Student: Which surface does this nanobody cover on its target, a bacterial DUF2383 domain-containing protein? Numbering runs sequentially along each chain, not by an antibody scheme.

Target: MSSGDQSSGRETTLVDNEVYNLITTISSKLEGLAAYRKYEQDGQANDPIWRELRQQDEQAVRRLMQQLEQFAQQGKLQAR

Starting nanobody: QVQLVESGGGSVQPGGSLRLSCVVSGYIDSINLMGWFRQVPGKGLEWVSGISYREGFAYYADSVKGRFTISQDNAKNTVYLQMNSLKPEDTAMYYCAAIVIRRRRREIVDYWGKGTQVTVSS

The predicted pose of the binder on its target:
């Protein structure tokens, strides 16, 4: 039945903006880290910008994961 | 759709080890993040570990760093949680979760397994 909202281990939309912002920021940073690693391989070894951005974003991801832990402890994530 | 099936739970003495598995099926190419959460009855859900599905970066809650290792075998569409040096406080129902981000619609779709019980008792 396509009319019923399917929650059988399928999907739900998160309504909490802070959870959405956190999760999407984490995902974007991880994609960027993979891209920076590729750029470091494509470019000349004497261009440090991609390494510098990677190092900064690795620190950011560590902090974001700490916040994810706090959100879980606060009940902002729920198993379904 | 994405389906997750956990296995590998059980009872173990303190100091023991267990390896949890999460087999992923369905529309797996859309998954951005995978992770493990745990819950003790009457308490909130606790994040344990996560991995970026495409990039393979692993992250851990402070309470499990150095004891637990998350990994993936993409050929088997399986995410593992190796749990070493288990303590009584690790006793919980462990859930595997997958996150799909739909940026055009500003939505997050989360999928969860039914959980596998881990009991650490002396």

Tutor: It covers a largely helical face and the extended segments beside it, using CDR2, CDR3 and part of its framework. All structures and effects on binding here come from computation rather than measurement. Each trial alters the best design so far, called the template.

Student: The first trial is Asn32Gly + Ile101Val. In CDR1, Asn32 grazes target Ser27 and Glu31, while Ile101 in CDR3 rests on target Ile23 and Thr24. What happens?

Tutor: Predicted affinity decreases, and no reliable pose emerges. Valine may cover the helix less well, or glycine may loosen CDR1, but the effects cannot be separated.

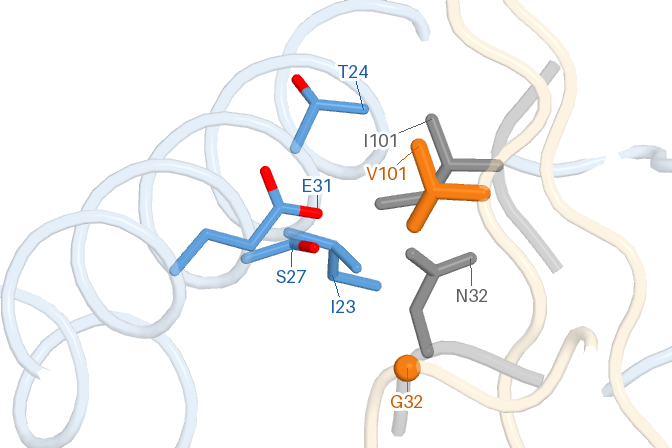
Asn32Gly + Ile101Val near target Ile23, Thr24, Ser27 and Glu31, with old side chains gray, new ones orange and target residues blue. Here and below, any dashes link polar atoms that lie close in one sampled model; the text goes by what most predictions agree on, which may be fewer bonds.

Student: What about Ile101Thr alone, at that same contact with target Ile23 and Thr24?

Tutor: Again predicted affinity decreases, with the pose uncertain. Threonine is branched like isoleucine but smaller and polar, so it probably makes a poorer partner for target Ile23.

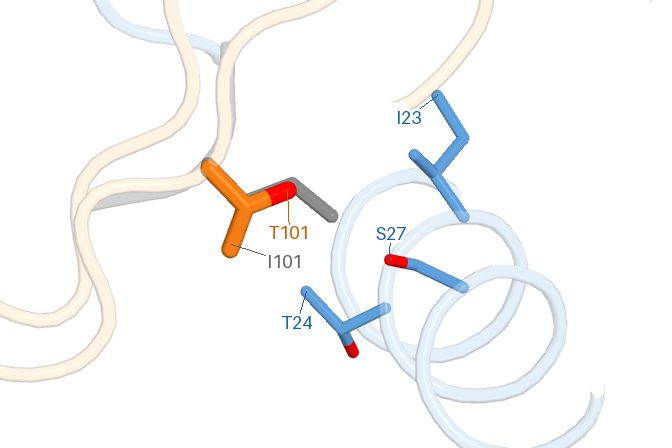
Ile101Thr, overlaid on the earlier pose, beside target Ile23, Thr24 and Ser27.

Student: Arg106 in CDR3 hydrogen-bonds to target Asn17 and Asn21 and lies against Tyr20. How does Arg106Met fare?

Tutor: Predicted affinity is about the same, so the template stays. Methionine loses the hydrogen bonds but still meets target Tyr20, suggesting that those bonds add little.

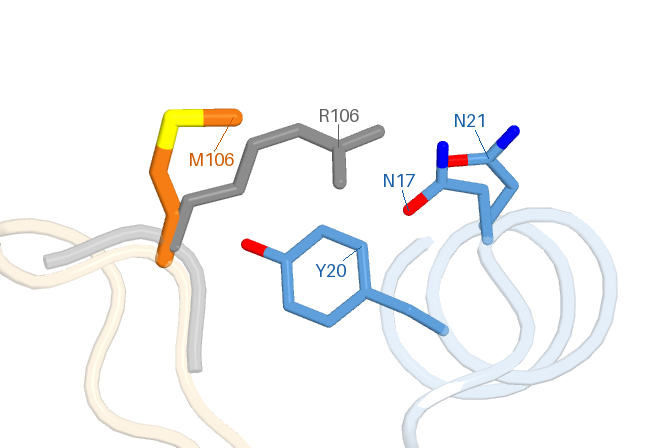
Arg106Met with target Asn17, Tyr20 and Asn21.

Student: And Ile101Thr + Arg106Tyr, changing the contacts around target Ile23 and Tyr20 together?

Tutor: Predicted affinity decreases, and the binder cannot be placed with confidence. Thr101 is already unfavorable alone, so this says little about tyrosine.

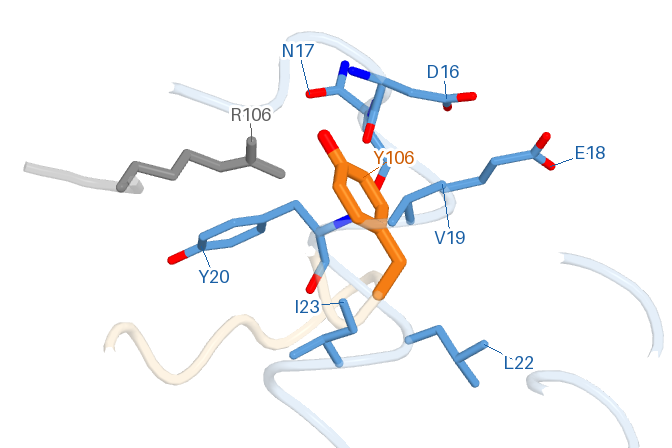
Arg106Tyr, overlaid on the earlier pose, near target Asn17, Tyr20 and Ile23.

Student: Next is Arg106Pro + Ile108Val. Both original CDR3 residues touch target Tyr20, and Ile108 also reaches target Leu14 and Ile23.

Tutor: The pair decreases predicted affinity and leaves no dependable pose. Proline restricts the backbone and might distort the loop, although this trial isolates neither substitution.

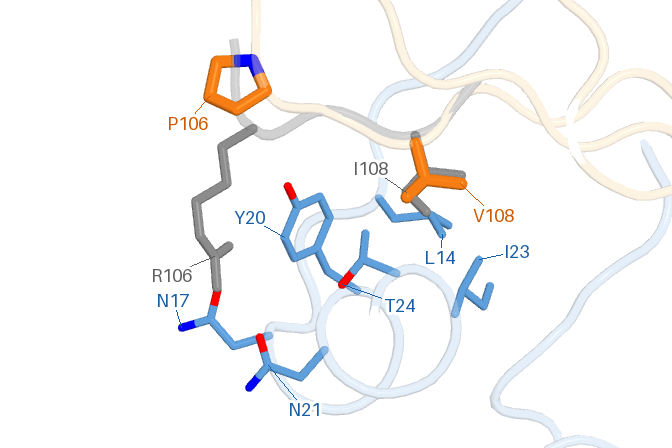
Arg106Pro + Ile108Val, overlaid on the earlier pose, near target Leu14, Asn17, Tyr20 and Ile23.

Student: In CDR2, Ser52 sits against target Leu30. What does Ser52Tyr do?

Tutor: It leaves predicted affinity essentially unchanged. The ring touches target Leu30 and Glu31, and binder Phe57 gains target Ala34, but binder Glu55 and Ile108 lose target Leu30 and Leu14, respectively. Gains and losses may cancel.

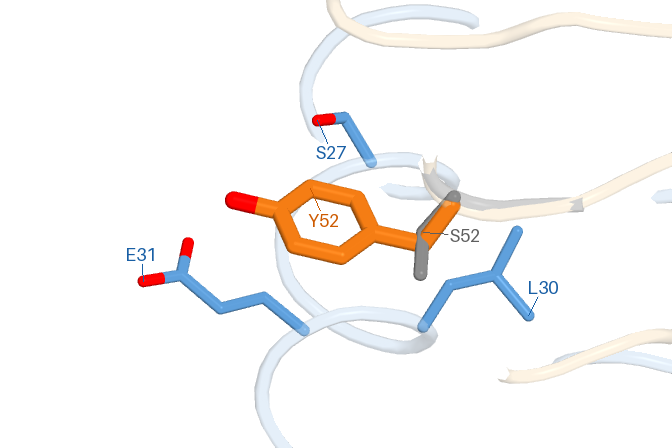
Ser52Tyr near target Ser27, Leu30 and Glu31, with the old binder overlaid on the new pose.

Student: Then comes Tyr53Arg + Asp110Ile. Tyr53 in CDR2 has no consistent partner, and Asp110 in CDR3 only brushes target Arg10, Glu11, Thr12 and Gln78.

Tutor: Predicted affinity increases greatly, and this becomes the template. The pose shifts. Ile110 forms a backbone hydrogen bond with the target strand at Thr13 and nestles against target Val15 and Leu77. In the framework, Phe37 gains target Ala72, and Leu45 makes a backbone bond with target Gln73, though a few other contacts lapse.

Arg53 still has no steady partner. A plausible explanation is that removing aspartate's charge, which is costly to bury, lets CDR3 settle along the strand. Since the substitutions arrive together, neither can take sole credit.

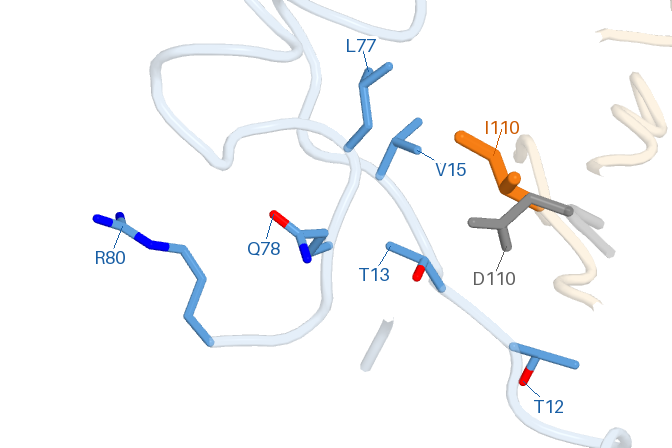
Asp110Ile among target Thr12, Thr13, Val15, Leu77 and Gln78.

Student: Binder Ile108 now bonds to the backbone of target Val15 and touches Val15, Tyr20 and Ile23. With binder Ile110 on target Val15 and Leu77, what follows from Ile108Leu + Ile110Trp?

Tutor: Predicted affinity decreases. Leu108 contacts target Val19, Tyr20 and Ile23, and Trp110 contacts target Leu14, Ile23 and Leu77. Their backbone bonds each slip by one residue, to target Leu14 and Thr12, and binder Trp112 loses its backbone bond to target Glu11. The new shapes seem to push the strands into a different alignment.

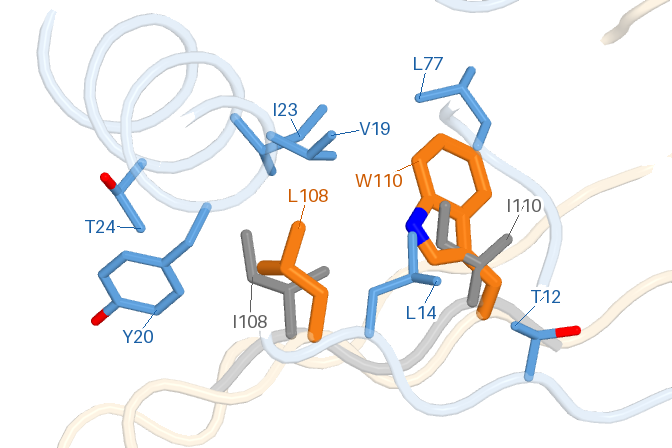
Ile108Leu + Ile110Trp with target Thr12, Leu14, Val19, Tyr20, Ile23 and Leu77.

Student: Suppose only the residue on target Val15 and Leu77 changes, as Ile110Tyr?

Tutor: Here too predicted affinity decreases. Tyrosine touches target Thr12 and Leu77 and hydrogen-bonds to the backbone of Leu77, but gives up Val15. Its own backbone bond moves to target Thr12, and binder Trp112 again loses its bond to target Glu11. The ring is probably too bulky for the template's arrangement.

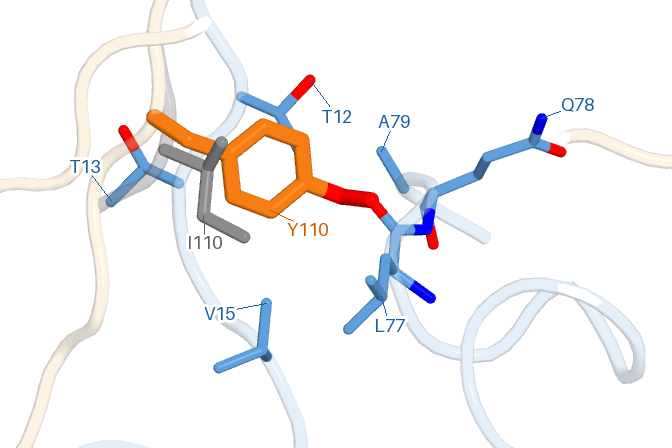
Ile110Tyr with target Thr12, Thr13, Val15 and Leu77.

Student: In this template, Arg103 of CDR3 only skims target Tyr20, Thr24, Ser27 and Ser28. What about Arg103Trp?

Tutor: Predicted affinity holds about level. Tryptophan leans on target Thr24, but a small, partly polar residue presumably offers a large ring little to bury itself against.

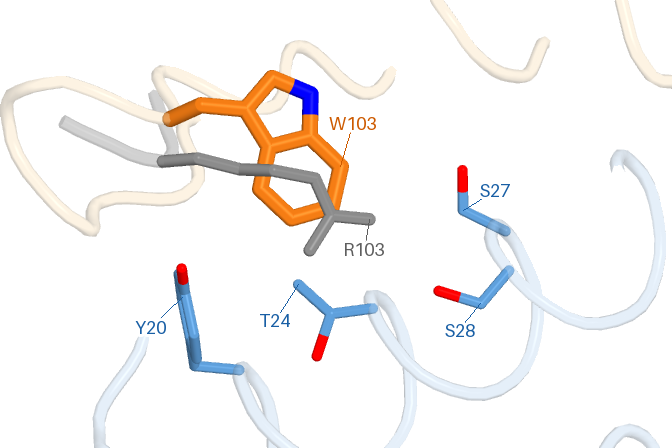
Arg103Trp near target Tyr20, Thr24, Ser27 and Ser28.

Student: Glu55 in CDR2 touches target Leu30, Glu31 and Ala34, placing two negative charges close together. How does Glu55Leu turn out?

Tutor: There is no appreciable change in predicted affinity. Leucine removes the like-charge pairing and keeps target Leu30 and Glu31, but loses Ala34. Water may already screen the repulsion, leaving little to gain.

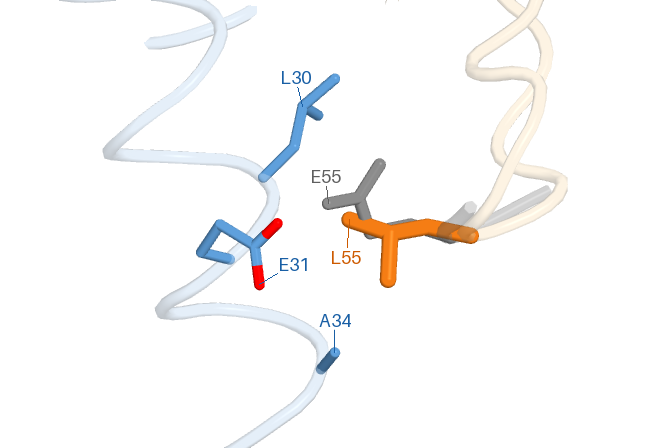
Glu55Leu beside target Leu30, Glu31 and Ala34.

Student: What of Ala58Pro + Ile110Ser? Ala58 in CDR2 makes no lasting contact, while Ile110 has its bond to target Thr13 and its packing with Val15 and Leu77.

Tutor: Predicted affinity stays about the same, and the template is kept. In a shifted pose, Ser110 hydrogen-bonds to the backbones of target Thr12 and Leu77, Pro58 grazes target Arg37, and binder Asp62 forms a salt bridge with target Arg62. These polar contacts may offset the lost packing. So binder position 110 need not always be hydrophobic, and a different strand alignment is not always costly.

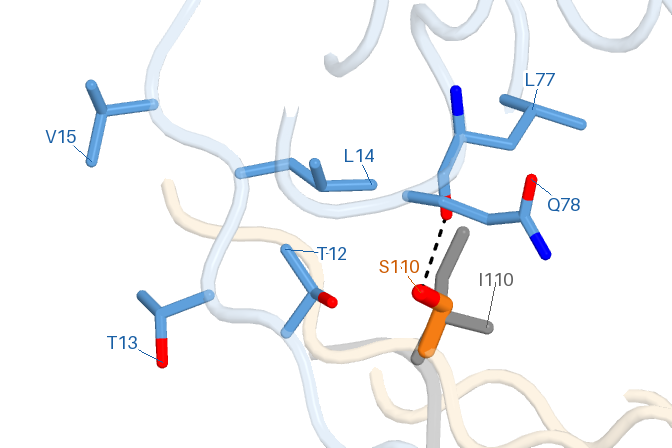
Ile110Ser with target Thr12, Thr13, Val15 and Leu77.

Student: Next is Leu33Thr + Ile101Tyr. Binder Leu33, in CDR1, lightly touches target Ile23 and Leu30, and binder Ile101 rests on target Ile23.

Tutor: Predicted affinity decreases sharply, with no trustworthy pose to inspect. Tyrosine may crowd the helix where isoleucine fits, though the polar threonine could also contribute.

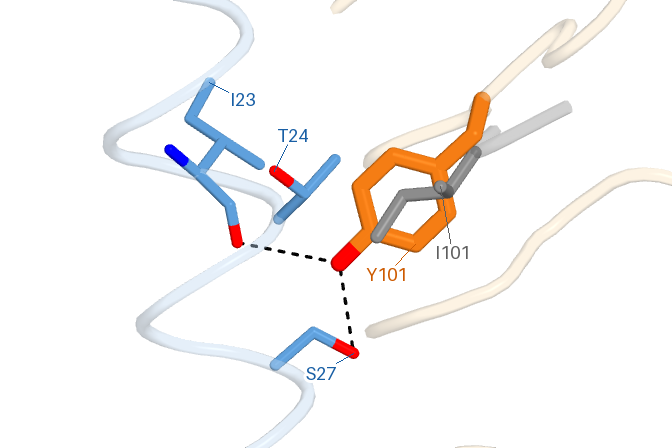
Ile101Tyr near target Ile23, Thr24 and Ser27.

Student: And Leu33Ile + Ile108Met, altering that same light contact along with the residue on target Val15, Tyr20 and Ile23?

Tutor: The decrease in predicted affinity is large. Yet Met108 keeps the same partners and backbone bond, and Ile33 brushes target Ile23 and Ser27. Farther away, binder Leu45 trades target Gln78 for Ala72, while binder Trp47 and Glu55 lose target Glu69 and Leu30, respectively. The contacts do not readily explain so large an effect.

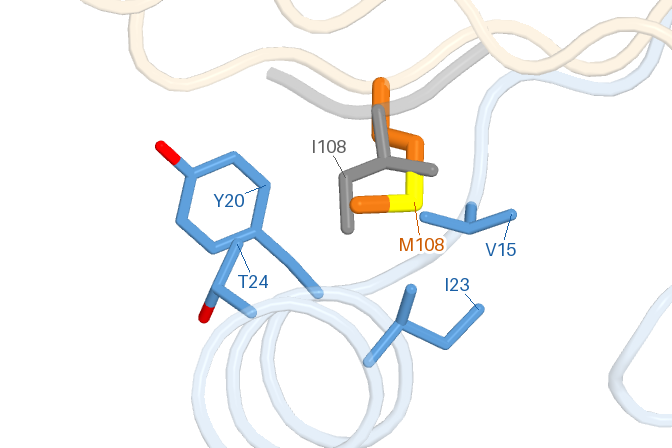
Ile108Met among target Val15, Tyr20, Ile23 and Thr24.

Student: What does Ile108Phe do alone, on that patch of target Val15, Tyr20 and Ile23?

Tutor: It decreases predicted affinity steeply. Phenylalanine reaches target Leu14, Val19, Tyr20 and Ile23, but its backbone bond moves to Leu14. Binder Ile110 loses both its bond to target Thr13 and its contact with Val15. The ring apparently makes room for itself at its neighbor's expense.

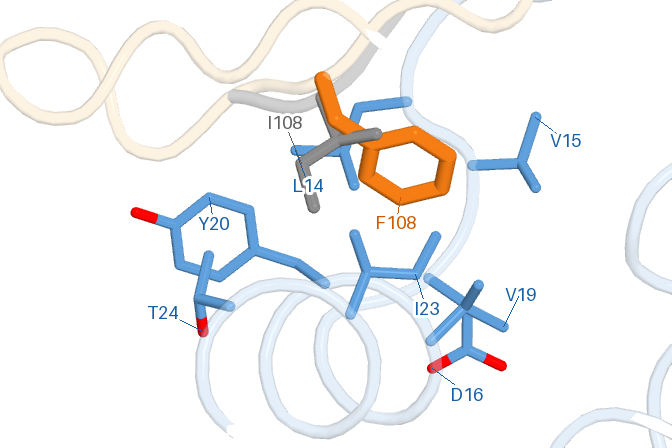
Ile108Phe among target Leu14, Val15, Val19, Tyr20 and Ile23.

Student: How about Leu33Val alone, where the binder's leucine just reaches target Ile23 and Leu30?

Tutor: Predicted affinity is much the same. Valine has no steady target contact, binder Ile99 loses target Ile23, and binder Arg103 gains a hydrogen bond to target Ser27. The leucine's glancing contacts appear dispensable.

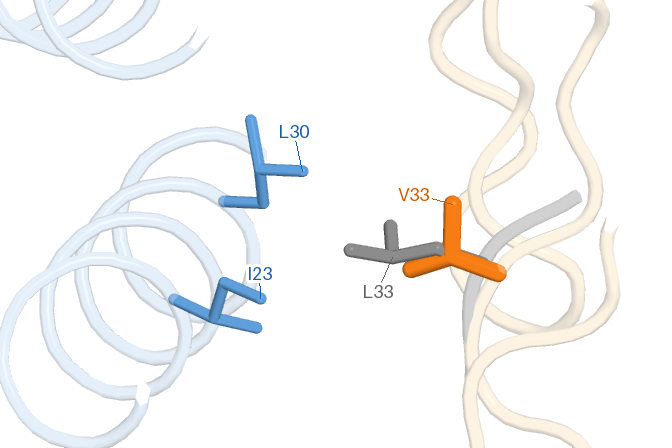
Leu33Val near target Ile23 and Leu30.

Student: Then there is Arg106Phe + Ile108Tyr. Arg106 lies on target Tyr20, which Ile108 touches along with target Val15 and Ile23.

Tutor: Predicted affinity decreases. Phe106 keeps target Tyr20, while Tyr108 contacts target Asp16, Val19, Tyr20 and Ile23 but loses the backbone bond. Binder Ile110 again parts from target Thr13 and Val15. The resemblance to Phe108 suggests a problem with bulk there, although the pair does not isolate it.

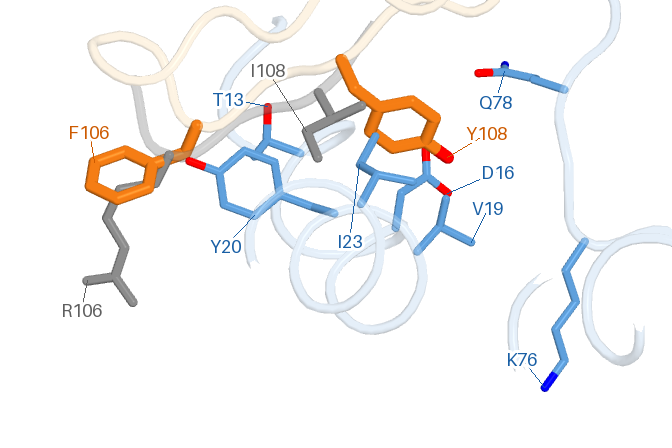
Arg106Phe + Ile108Tyr near target Asp16, Val19, Tyr20 and Ile23.

Student: And Ile108Val by itself, where isoleucine meets target Val15, Tyr20 and Ile23?

Tutor: Predicted affinity increases, making this the template. Valine keeps those partners and the backbone bond to target Val15, and binder Leu45 gains target Ala72. Valine shares isoleucine's strand-favoring branch near the backbone, and being smaller it may sit more comfortably. This casts suspicion on proline in the earlier Arg106Pro + Ile108Val, though that trial uses a different template.

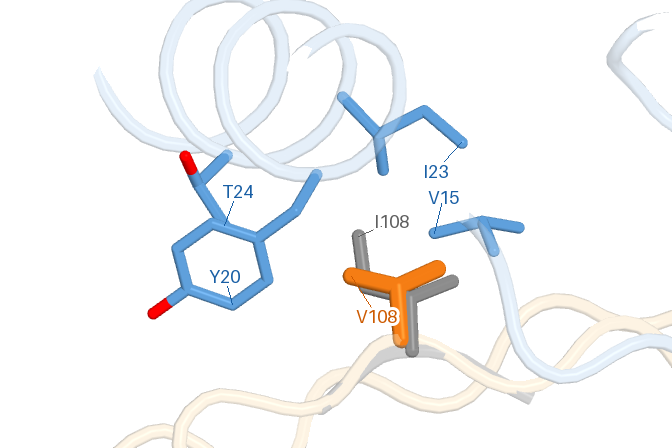
Ile108Val among target Val15, Tyr20, Ile23 and Thr24.

Student: With valine bonded to target Val15 and packed in that patch, what does Val108Pro do?

Tutor: Predicted affinity decreases greatly. Proline still touches target Tyr20 and Ile23 but loses both the bond and the packing with Val15, and binder Arg103 loses a hydrogen bond to target Ser28. Proline has no backbone NH to donate and suits strands poorly, which likely breaks the pairing.

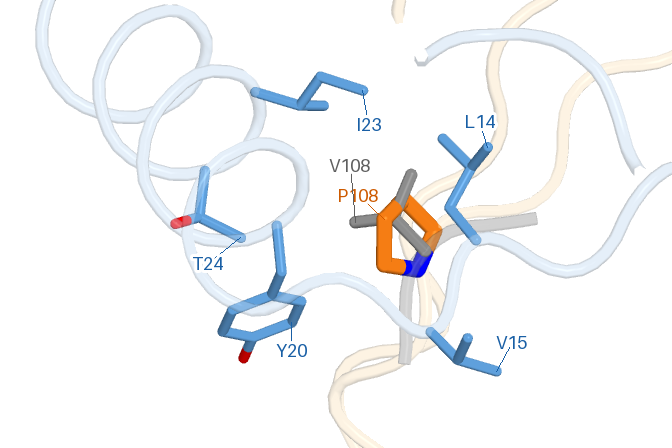
Val108Pro among target Leu14, Val15, Tyr20 and Ile23.

Student: Which design is best overall?

Tutor: The one carrying Tyr53Arg + Ile108Val + Asp110Ile. Its predicted affinity is far above that of the start, and its interface is modelled with confidence.

Final nanobody: QVQLVESGGGSVQPGGSLRLSCVVSGYIDSINLMGWFRQVPGKGLEWVSGISRREGFAYYADSVKGRFTISQDNAKNTVYLQMNSLKPEDTAMYYCAAIVIRRRRREVVIYWGKGTQVTVSS

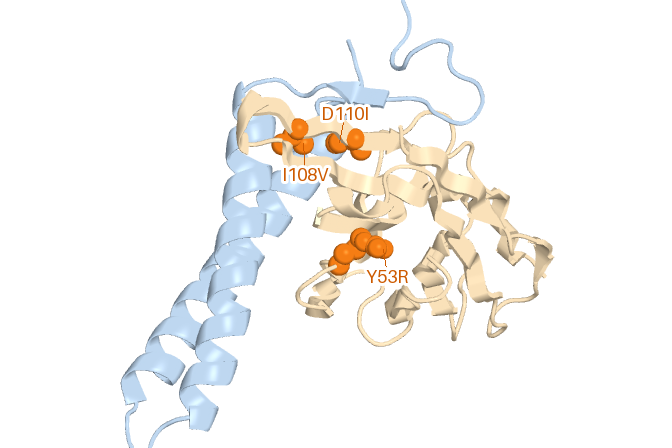
The whole final complex, with the target pale blue, the binder pale orange and side chains that differ from the start as orange spheres.

Student: So what does this target want from a binder?

Tutor: The predictions favor a CDR3 that runs along the target's strand, with binder positions 108, 110 and 112 making backbone bonds to target Val15, Thr13 and Glu11, respectively. At binder position 108 they favor a compact, branched, nonpolar side chain, valine ahead of isoleucine. At 110 they favor an uncharged residue of modest size: isoleucine fits against target Val15 and Leu77, while serine does about as well when accompanied by Pro58. At 101, isoleucine on target Ile23 and Thr24 outperforms every variant tried.

Binder Phe57 and Tyr59 cover the helices around target Leu30, and framework Phe37, Leu45 and Trp47 cover the stretch from target Met65 to Gln78, though no trial tests these residues. Single substitutions at binder positions 33, 52, 55, 103 and 106 change predicted affinity little. The things to avoid, by these predictions, are aromatic rings at 108 or 110, proline at 108, threonine at 101, and probably a negative charge at 110.